Side-chain changes in a minibinder against a bacterial GNAT protein

The target is a bacterial acetyltransferase (GNAT) domain-containing protein.

Target sequence: MTVFQTQQYRESYAQVFGRGKRFHSVDVPGAQVWLQSRGIGAKRLEFWGQGIADCGGALIETPEAAPALWQEIERLAQNGQGTHLTQIEATSPLIFCGNEAGWTVSDAETCPVLTFPDTFDEYVKSLGKNMREQIKRYPKRLEKQFKVEYELAQTEAQLEVALSDLFRLHGKRWRARGQTGVLGLPSRQKFHRLVCQKFLEADFLRLWTLRCDGQAACVLLSYFWGGRYWFFIGGFEPDLMRWSVGTCLFARVFQHAIEEGASEFDFLRGAEEYKYRFGAVNRDYKTLSHFSPTPRGHLLRRRVALENAFIARLHEKFGAN

Starting minibinder sequence: MGFTPDDIDELFNDAYDDAKEGKITKEQAEQKMEDINKKYHEPGIAPFVDFLFEDYVKDLFKN

Predicted structure:
């Protein structure tokens, strides 16, 4: 189970994007999953929040609970023309159940994951020489040039300022490439604001800003849940990127995460090179699919193929980000 | 990152549901869907956007 299956995330999704969808809470002894049905002419079953949430999955306390949970998934799947459950951790018992049931198991996007040692000094020592030197030198270089402030949002007022800066900085980067980022859509901004408000109340929000002479130079939005950090997105001031403001802020975020007992930092989807320079290693994910052999089932299969082609094109064009 | 297949689907779905709820006419919803199709009709994603447009419009005018 990931942060994207939390009640706060699910409620925020249903509030903003729930129109035209039917939601299912499936509960068996020792396991839970949250699903949605959507579609116009042909209905498909998917994870609650799928398409917006970076990861799918279920709460499975022990492997023995998985078969009963799977039976309920199959029962719900029979009411529609197709099921497409995306971005499941490859070690999930759901993958085994789906494979044994004859569903299609396919590769999904990998996530770079940084496993933390016990102390920040041990983390820095584990890095390649170049990155280790950068983490030590770049913050000092920045402080010689600017008045530098590192801020963690702790109040609603601070959250609103940091989100406004994040939306603006993220938008600048994507507009410079002739594109609209995921945070450019009003409904997406409304959704992420609502998630951040609920996560602030739950102490799951880790929204950091690096300021240079009062200007937001970098903003990183992470969640802290289940002893793990989940990095959703960042914004960077283009005019200050030559000062490596991203490296400076990530180093501070990693130090804070280690000090509060986080076991890992999940960069989520995207194989950008900078993530591996920080010491991240790929975590594998799978997708489960099953479509009825009916005309409507064939339409859902075709839709999935087109979605995959779209995503593949996005990765070819922007995957080096 | 750029926008996703789900982001585009949500735009079509909003127009569709507005018509089903009587907030706009079916013809007004179709026009919004045409505008969405044109705006997001880029190489590499156009086949998906065309698929959605056809699917939503067909169902919108179904008796």
């Amino acid at each position: 189970m990931t942060v994207f299956q939390t009640q706060q995330y699910r409620e925020s999704y249903a509030q903003v994007f729930g129109r035209g969808k039917r939601f299912h809470s499936v509960d068996v002894p020792g396991a839970q999953v949250w699903l949605q049905s959507r579609g116009i002419g042909a209905k498909r079953l998917e994870f609650w929040g799928q398409g917006i949430a970076d990861c799918g999955g279920a709460l499975i306390e022990t492997p023995e609970a998985a078969p009963a949970l799977w039976q309920e998934i199959e029962r719900l799947a029979q009411n529609g023309q197709g099921t497409h459950l995306t971005q499941i951790e490859a070690t999930s018992p759901l993958i085994f159940c789906g494979n044994e049931a004859g569903w299609t198991v396919s590769d999904a996007e990998t996530c770079p994951v940084l496993t933390f040692p016990d102390t920040f000094d041990e983390y820095v020592k584990s890095l390649g020489k170049n990155m280790r030197e950068q983490i030590k030198r770049y913050p000092k270089r920045l402080e010689k040039q600017f008045k530098v402030e590192y801020e963690l949002a702790q109040t609603e007022a601070q959250l609103e300022v940091a989100l406004s800066d994040l939306f603006r900085l993220h938008g600048k980067r994507w507009r410079a490439r002739g594109q609209t980022g995921v945070l450019g859509l009003p409904s997406r901004q409304k959704f992420h604001r609502l998630v951040c408000q609920k996560f602030l109340e739950a102490d799951f929000l880790r929204l950091w800003t690096l300021r240079c002479d009062g200007q937001a130079a970098c903003v990183l939005l992470s969640y802290f849940w289940g002893g793990r950090y989940w990095f959703f997105i960042g914004g960077f001031e283009p005019d200050l990127m030559r000062w490596s403001v991203g490296t400076c802020l990530f180093a501070r975020v990693f130090q804070h995460a280690i000090e509060e007992g986080a076991s890992e930092f999940d960069f989520l989807r995207g194989a950008e090179e900078y993530k591996y320079r920080f010491g991240a290693v790929n975590r594998d994910y799978k997708t489960l699919s099953h479509f009825s052999p009916t005309p409507r089932g064939h339409l859902l299969r075709r839709r999935v193929a087109l979605e995959n082609a779209f995503i593949a094109r996005l990765h070819e064009k922007f995957g080096a980000n | 990152m750029g926008f996703t297949p789900d982001d585009i689907d949500e735009l079509f779905n909003d127009a569709y549901d507005d018509a089903k709820e009587g907030k706009i006419t079916k013809e007004q919803a179709e026009q919004k869907m045409e505008d969405i199709n044109k705006k997001y009709h880029e190489p590499g994603i156009a086949p998906f956007v065309d698929f959605l447009f056809e699917d939503y419009v067909k169902d919108l005018f179904k008796n």

All structures here are models, and the effects on binding are computed estimates that no experiment has tested.

Variant 1. G44W is predicted to leave binding about the same. Binder G44 sits in a loop and only grazes target A309, F310 and R313. Tryptophan adds a large ring system that lies against target F310, R313, L314, K317 and F318, while elsewhere binder E10 loses its salt bridge to target R38. The added packing may be offset by that loss, or by the cost of replacing a flexible glycine in a loop. The starting design remains the best design so far.

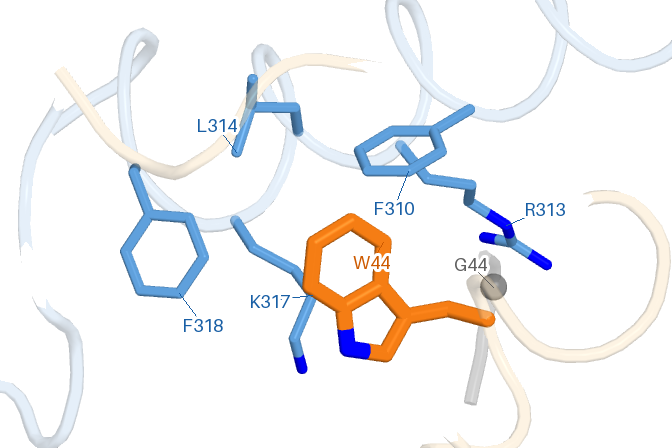
G44W beside target F310, R313, L314, K317 and F318, with the old side chain in gray, the new one in orange and target residues in blue. Each close-up shows one of several predicted models, with close polar atoms joined by dashes; some don't hold up in repeat predictions, and the text doesn't count them.

Variant 2. D7N, in the binder's first helix, is predicted to diminish binding. The aspartate rests against target L185 and forms a salt bridge with target R188. Asparagine has nearly the same shape but no charge, so it keeps the L185 contact and offers R188 only a hydrogen bond. Binder T4 also gains a hydrogen bond to R188, and binder E10 loses its salt bridges to target K21 and R38. Neutral hydrogen bonds seem a poor substitute for charge pairing here, and D7 stays.

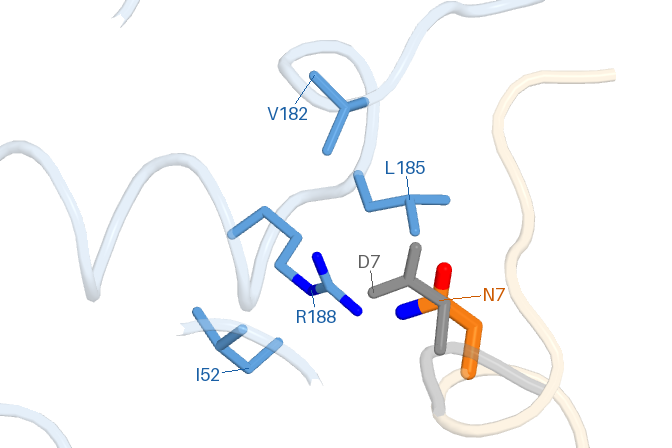
D7N with target I52, V182, L185 and R188.

Variant 3. With T4F, predicted binding diminishes. Binder T4, in the loop just before the first helix, makes only light contact with target G51, R188 and F310. Phenylalanine reaches target V182 and L314, and the bridge from binder E10 to target R38 disappears. The new hydrophobic contacts do not explain the decline. Threonine often caps the start of a helix, so one possibility is that T4 supports the binder's own structure. The change is dropped.

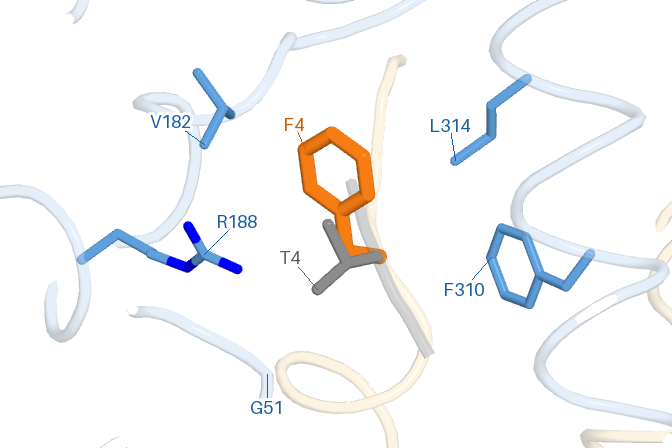
T4F among target G51, V182, R188, F310 and L314.

Variant 4. P47I, in the binder's third helix, is expected to diminish binding. Proline only brushes target L306, whereas isoleucine settles against it. Elsewhere, however, binder M1 loses its backbone hydrogen bond with target V182, and binder E10 loses its bridge to target R38. Proline constrains the backbone, so replacing it may alter how the binder sits, at a cost greater than the local gain. P47 is kept.

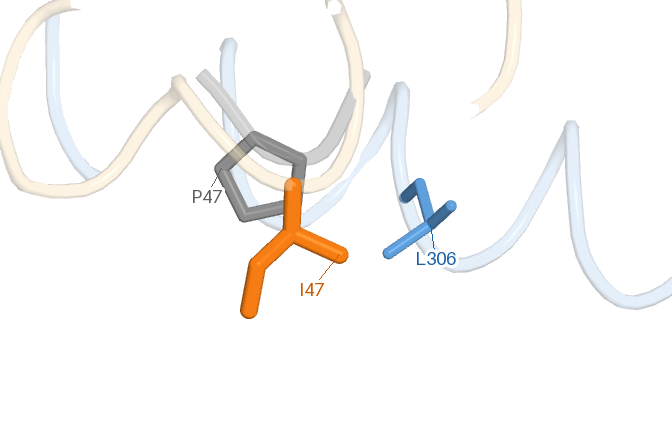
P47I next to target L306.

Variant 5. F3I is predicted to boost binding. In the binder's N-terminal loop, phenylalanine leans on target F310, but isoleucine engages target T180 and L185 instead. A salt bridge also appears between binder E42 and target K317. The smaller, branched side chain probably fits this target loop better while remaining hydrophobic, and the new bridge may contribute. This variant becomes the best design so far.

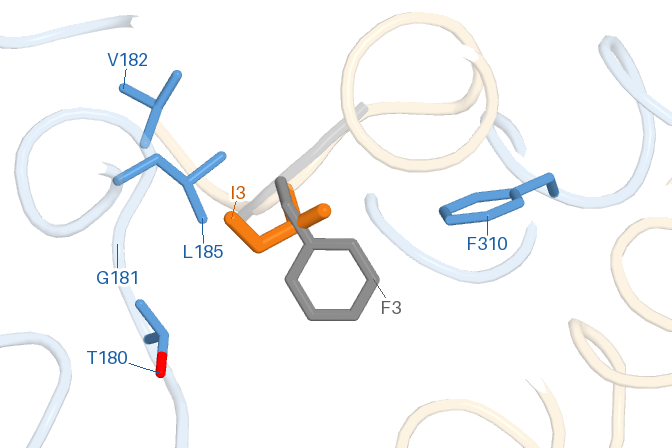
F3I with target T180, G181, V182, L185 and F310.

Variant 6. F48N is predicted to diminish binding sharply. From the binder's third helix, F48 lies across L306, E307 and F310 on a helical surface of the target. With asparagine, the model cannot place the binder reliably, so no new contacts can be described. A small polar amide presumably cannot cover this largely hydrophobic patch as an aromatic ring does, which suggests that F48 is an anchor. The phenylalanine stays.

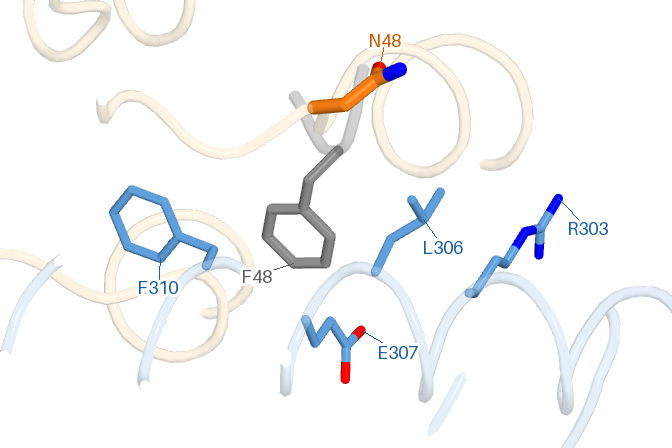
F48N and target R303, L306, E307 and F310.

Variant 7. I3R diminishes predicted binding. Arginine keeps the isoleucine's contact with target L185 but gives up T180. Nearby, binder M1 loses its hydrogen bonds with target H170 and V182, along with its packing against V182. A long, charged side chain seems to unsettle the binder's N-terminus. Since isoleucine also outperforms phenylalanine in the models, this position appears to suit a compact hydrophobic residue, and I3 is retained.

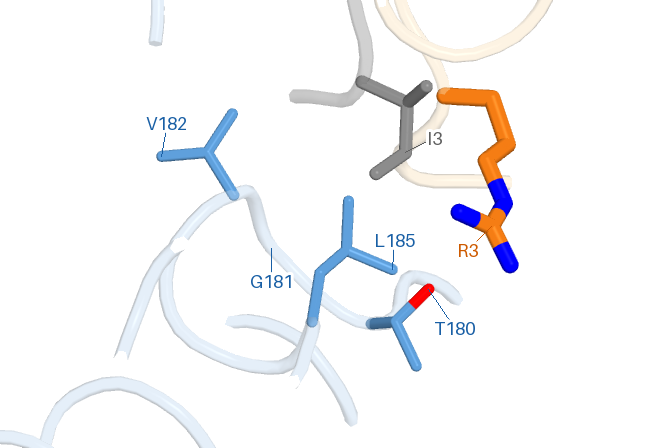
I3R beside target T180, G181, V182 and L185.

Variant 8. For D55L, the prediction is a boost in binding. The aspartate, in the binder's third helix, scarcely reaches target I40 and L299. Leucine nestles against I40, a target loop residue that binder Y16, Y56 and D59 also contact. The likely benefit is that a nonpolar side chain helps bury I40, where a carboxylate would be costly to shield from water. D55L joins F3I in the best design so far.

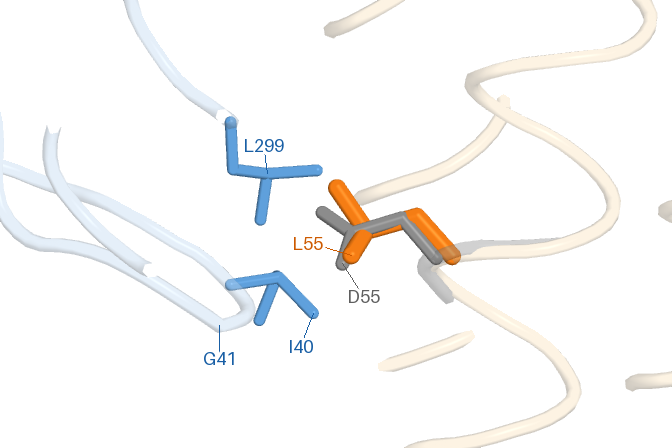
D55L near target I40, G41 and L299.

Variant 9. P43E/G44Y is predicted to diminish binding greatly. Beforehand, these binder loop residues have only glancing contacts, P43 with target R313 and G44 with target A309, F310 and R313. Afterwards, no dependable bound arrangement emerges. Position 44 tolerates tryptophan in variant 1, so bulk alone is an unlikely explanation. Losing the proline or adding a charge may disturb the loop, but the effects of the two changes cannot be separated. Neither is carried forward.

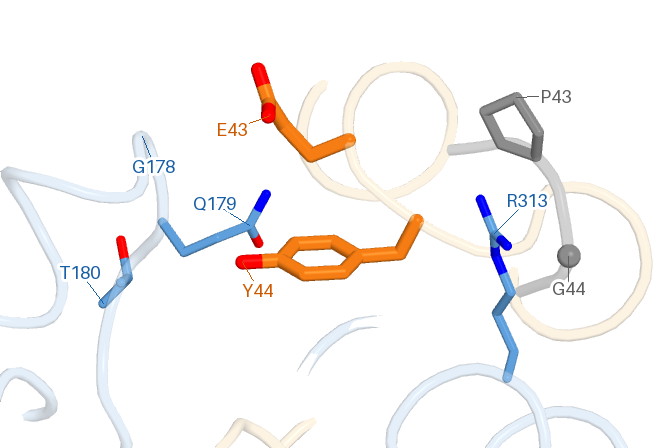
P43E/G44Y laid onto the earlier design's pose, with target G178, Q179, T180 and R313.

Variant 10. G2P/D17Y is predicted to boost binding. In the binder's N-terminal loop, G2 hardly meets target W174 and V182, whereas proline fits against target W174, L314 and F318. Binder I3 also gains contact with target G181. In the first helix, binder D17 lies against target R19 and forms a salt bridge with it. Tyrosine trades that bridge for a backbone hydrogen bond and covers both R19 and target G20. Proline may stiffen the loop while filling a hydrophobic site, and tyrosine may supply a broader contact surface, but neither can be credited alone. Both enter the best design so far.

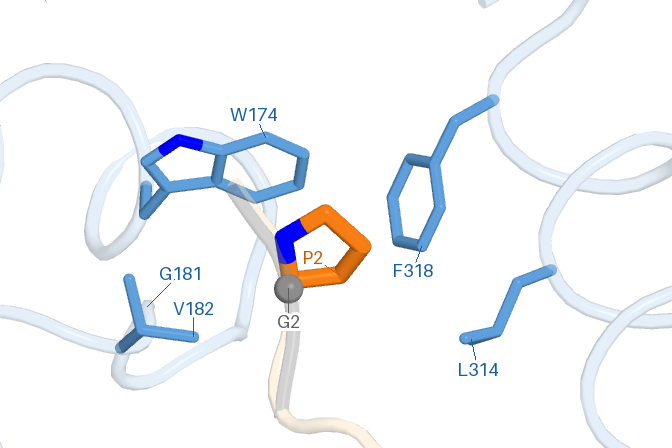
The G2P change with target W174, G181, V182, L314 and F318.

Variant 11. D9V makes little difference to predicted binding. The aspartate, in the binder's first helix, forms salt bridges with target R38 and R303, which valine only skims. Binder I3 also loses contact with target T180, and binder N13 and Y17 lose hydrogen bonds to target R19. The contacts do not explain why these losses cost so little, although salt bridges in general can be worth little when water competes for the charges. With no gain, D9 remains.

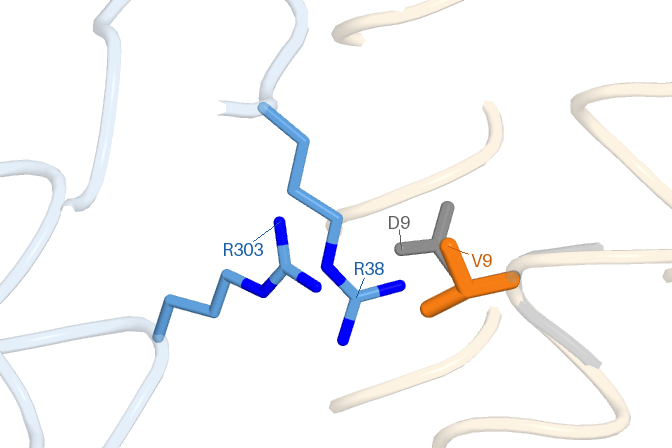
D9V with target R38 and R303.

Variant 12. With E10W, binding is predicted to hold roughly steady. The glutamate, in the binder's first helix, touches target F17 and pairs with the charges of target K21 and R38. Tryptophan gives up those bridges and spreads over target V16, F17 and R19, while binder D14 gains a backbone hydrogen bond to R19. The new contacts may roughly repay the lost charge pairing. The best design so far keeps E10.

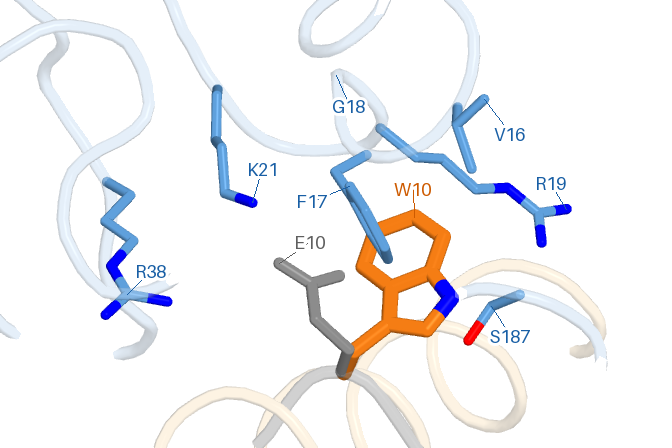
E10W among target V16, F17, R19, K21 and R38.

Variant 13. D14G is predicted to diminish binding severely. Binder D14, in the first helix, forms a salt bridge with target R19, which glycine hardly contacts. The binder shifts on the target. Its M1 loses hydrogen bonds with target H170 and V182 and moves against target L183, R188 and I233, while its P2 leaves target W174. Glycine removes the charge and also tends to destabilize helices, and either effect could underlie the rearrangement. D14 is kept.

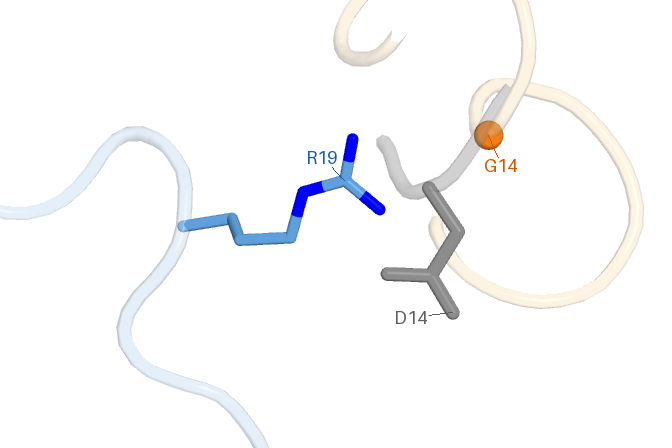
D14G next to target R19.

Variant 14. P5N leaves predicted binding essentially unchanged. At the start of the binder's first helix, proline contacts target E307, F310 and I311. Asparagine keeps only F310, and binder D6 loses its salt bridge to target R38. The lost contacts may be peripheral, or asparagine may compensate in a way the contacts do not reveal. The change is not adopted.

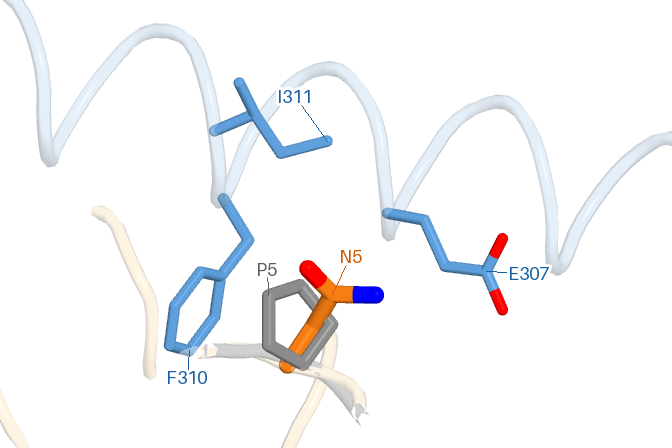
P5N beside target E307, F310 and I311.

The best design overall is variant 10, which carries G2P/F3I/D17Y/D55L relative to the start. Together these changes are predicted to boost binding greatly, and the interface is modeled with confidence.

Final minibinder sequence: MPITPDDIDELFNDAYYDAKEGKITKEQAEQKMEDINKKYHEPGIAPFVDFLFELYVKDLFKN

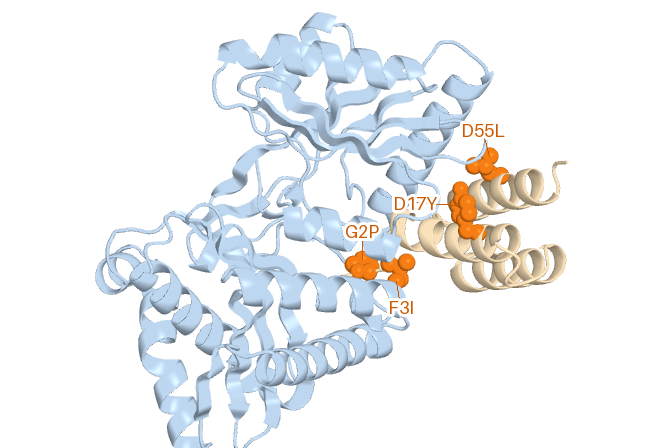
The whole final complex, with the target in pale blue, the binder in pale orange and the side chains of G2P/F3I/D17Y/D55L as orange spheres.

Against this target, the predictions favor nonpolar side chains of the right shape in several regions. An aromatic residue at binder position 48 covers the target helix around L306 and F310, alongside binder F51, which no variant tests. Leucine is preferred to aspartate at binder position 55, next to target I40. At the binder's N-terminus, a compact hydrophobic residue at position 3 fits target T180 and L185 while binder M1 hydrogen-bonds to target H170 and V182. Binder P2, against target W174, and binder Y17, against target R19 and G20, are favored as a pair.

The predictions also favor acidic residues at binder positions 7 and 14, facing target R188 and R19, whereas the charges at binder positions 9 and 10 can each be replaced with little effect. The changes to avoid are a small polar residue at 48, glycine at 14, the P43E/G44Y combination and, less severely, arginine at 3, phenylalanine at 4, asparagine at 7 and isoleucine at 47. Extra contact alone does not reliably boost predicted binding, so each new side chain should be judged together with what it disturbs elsewhere in the interface.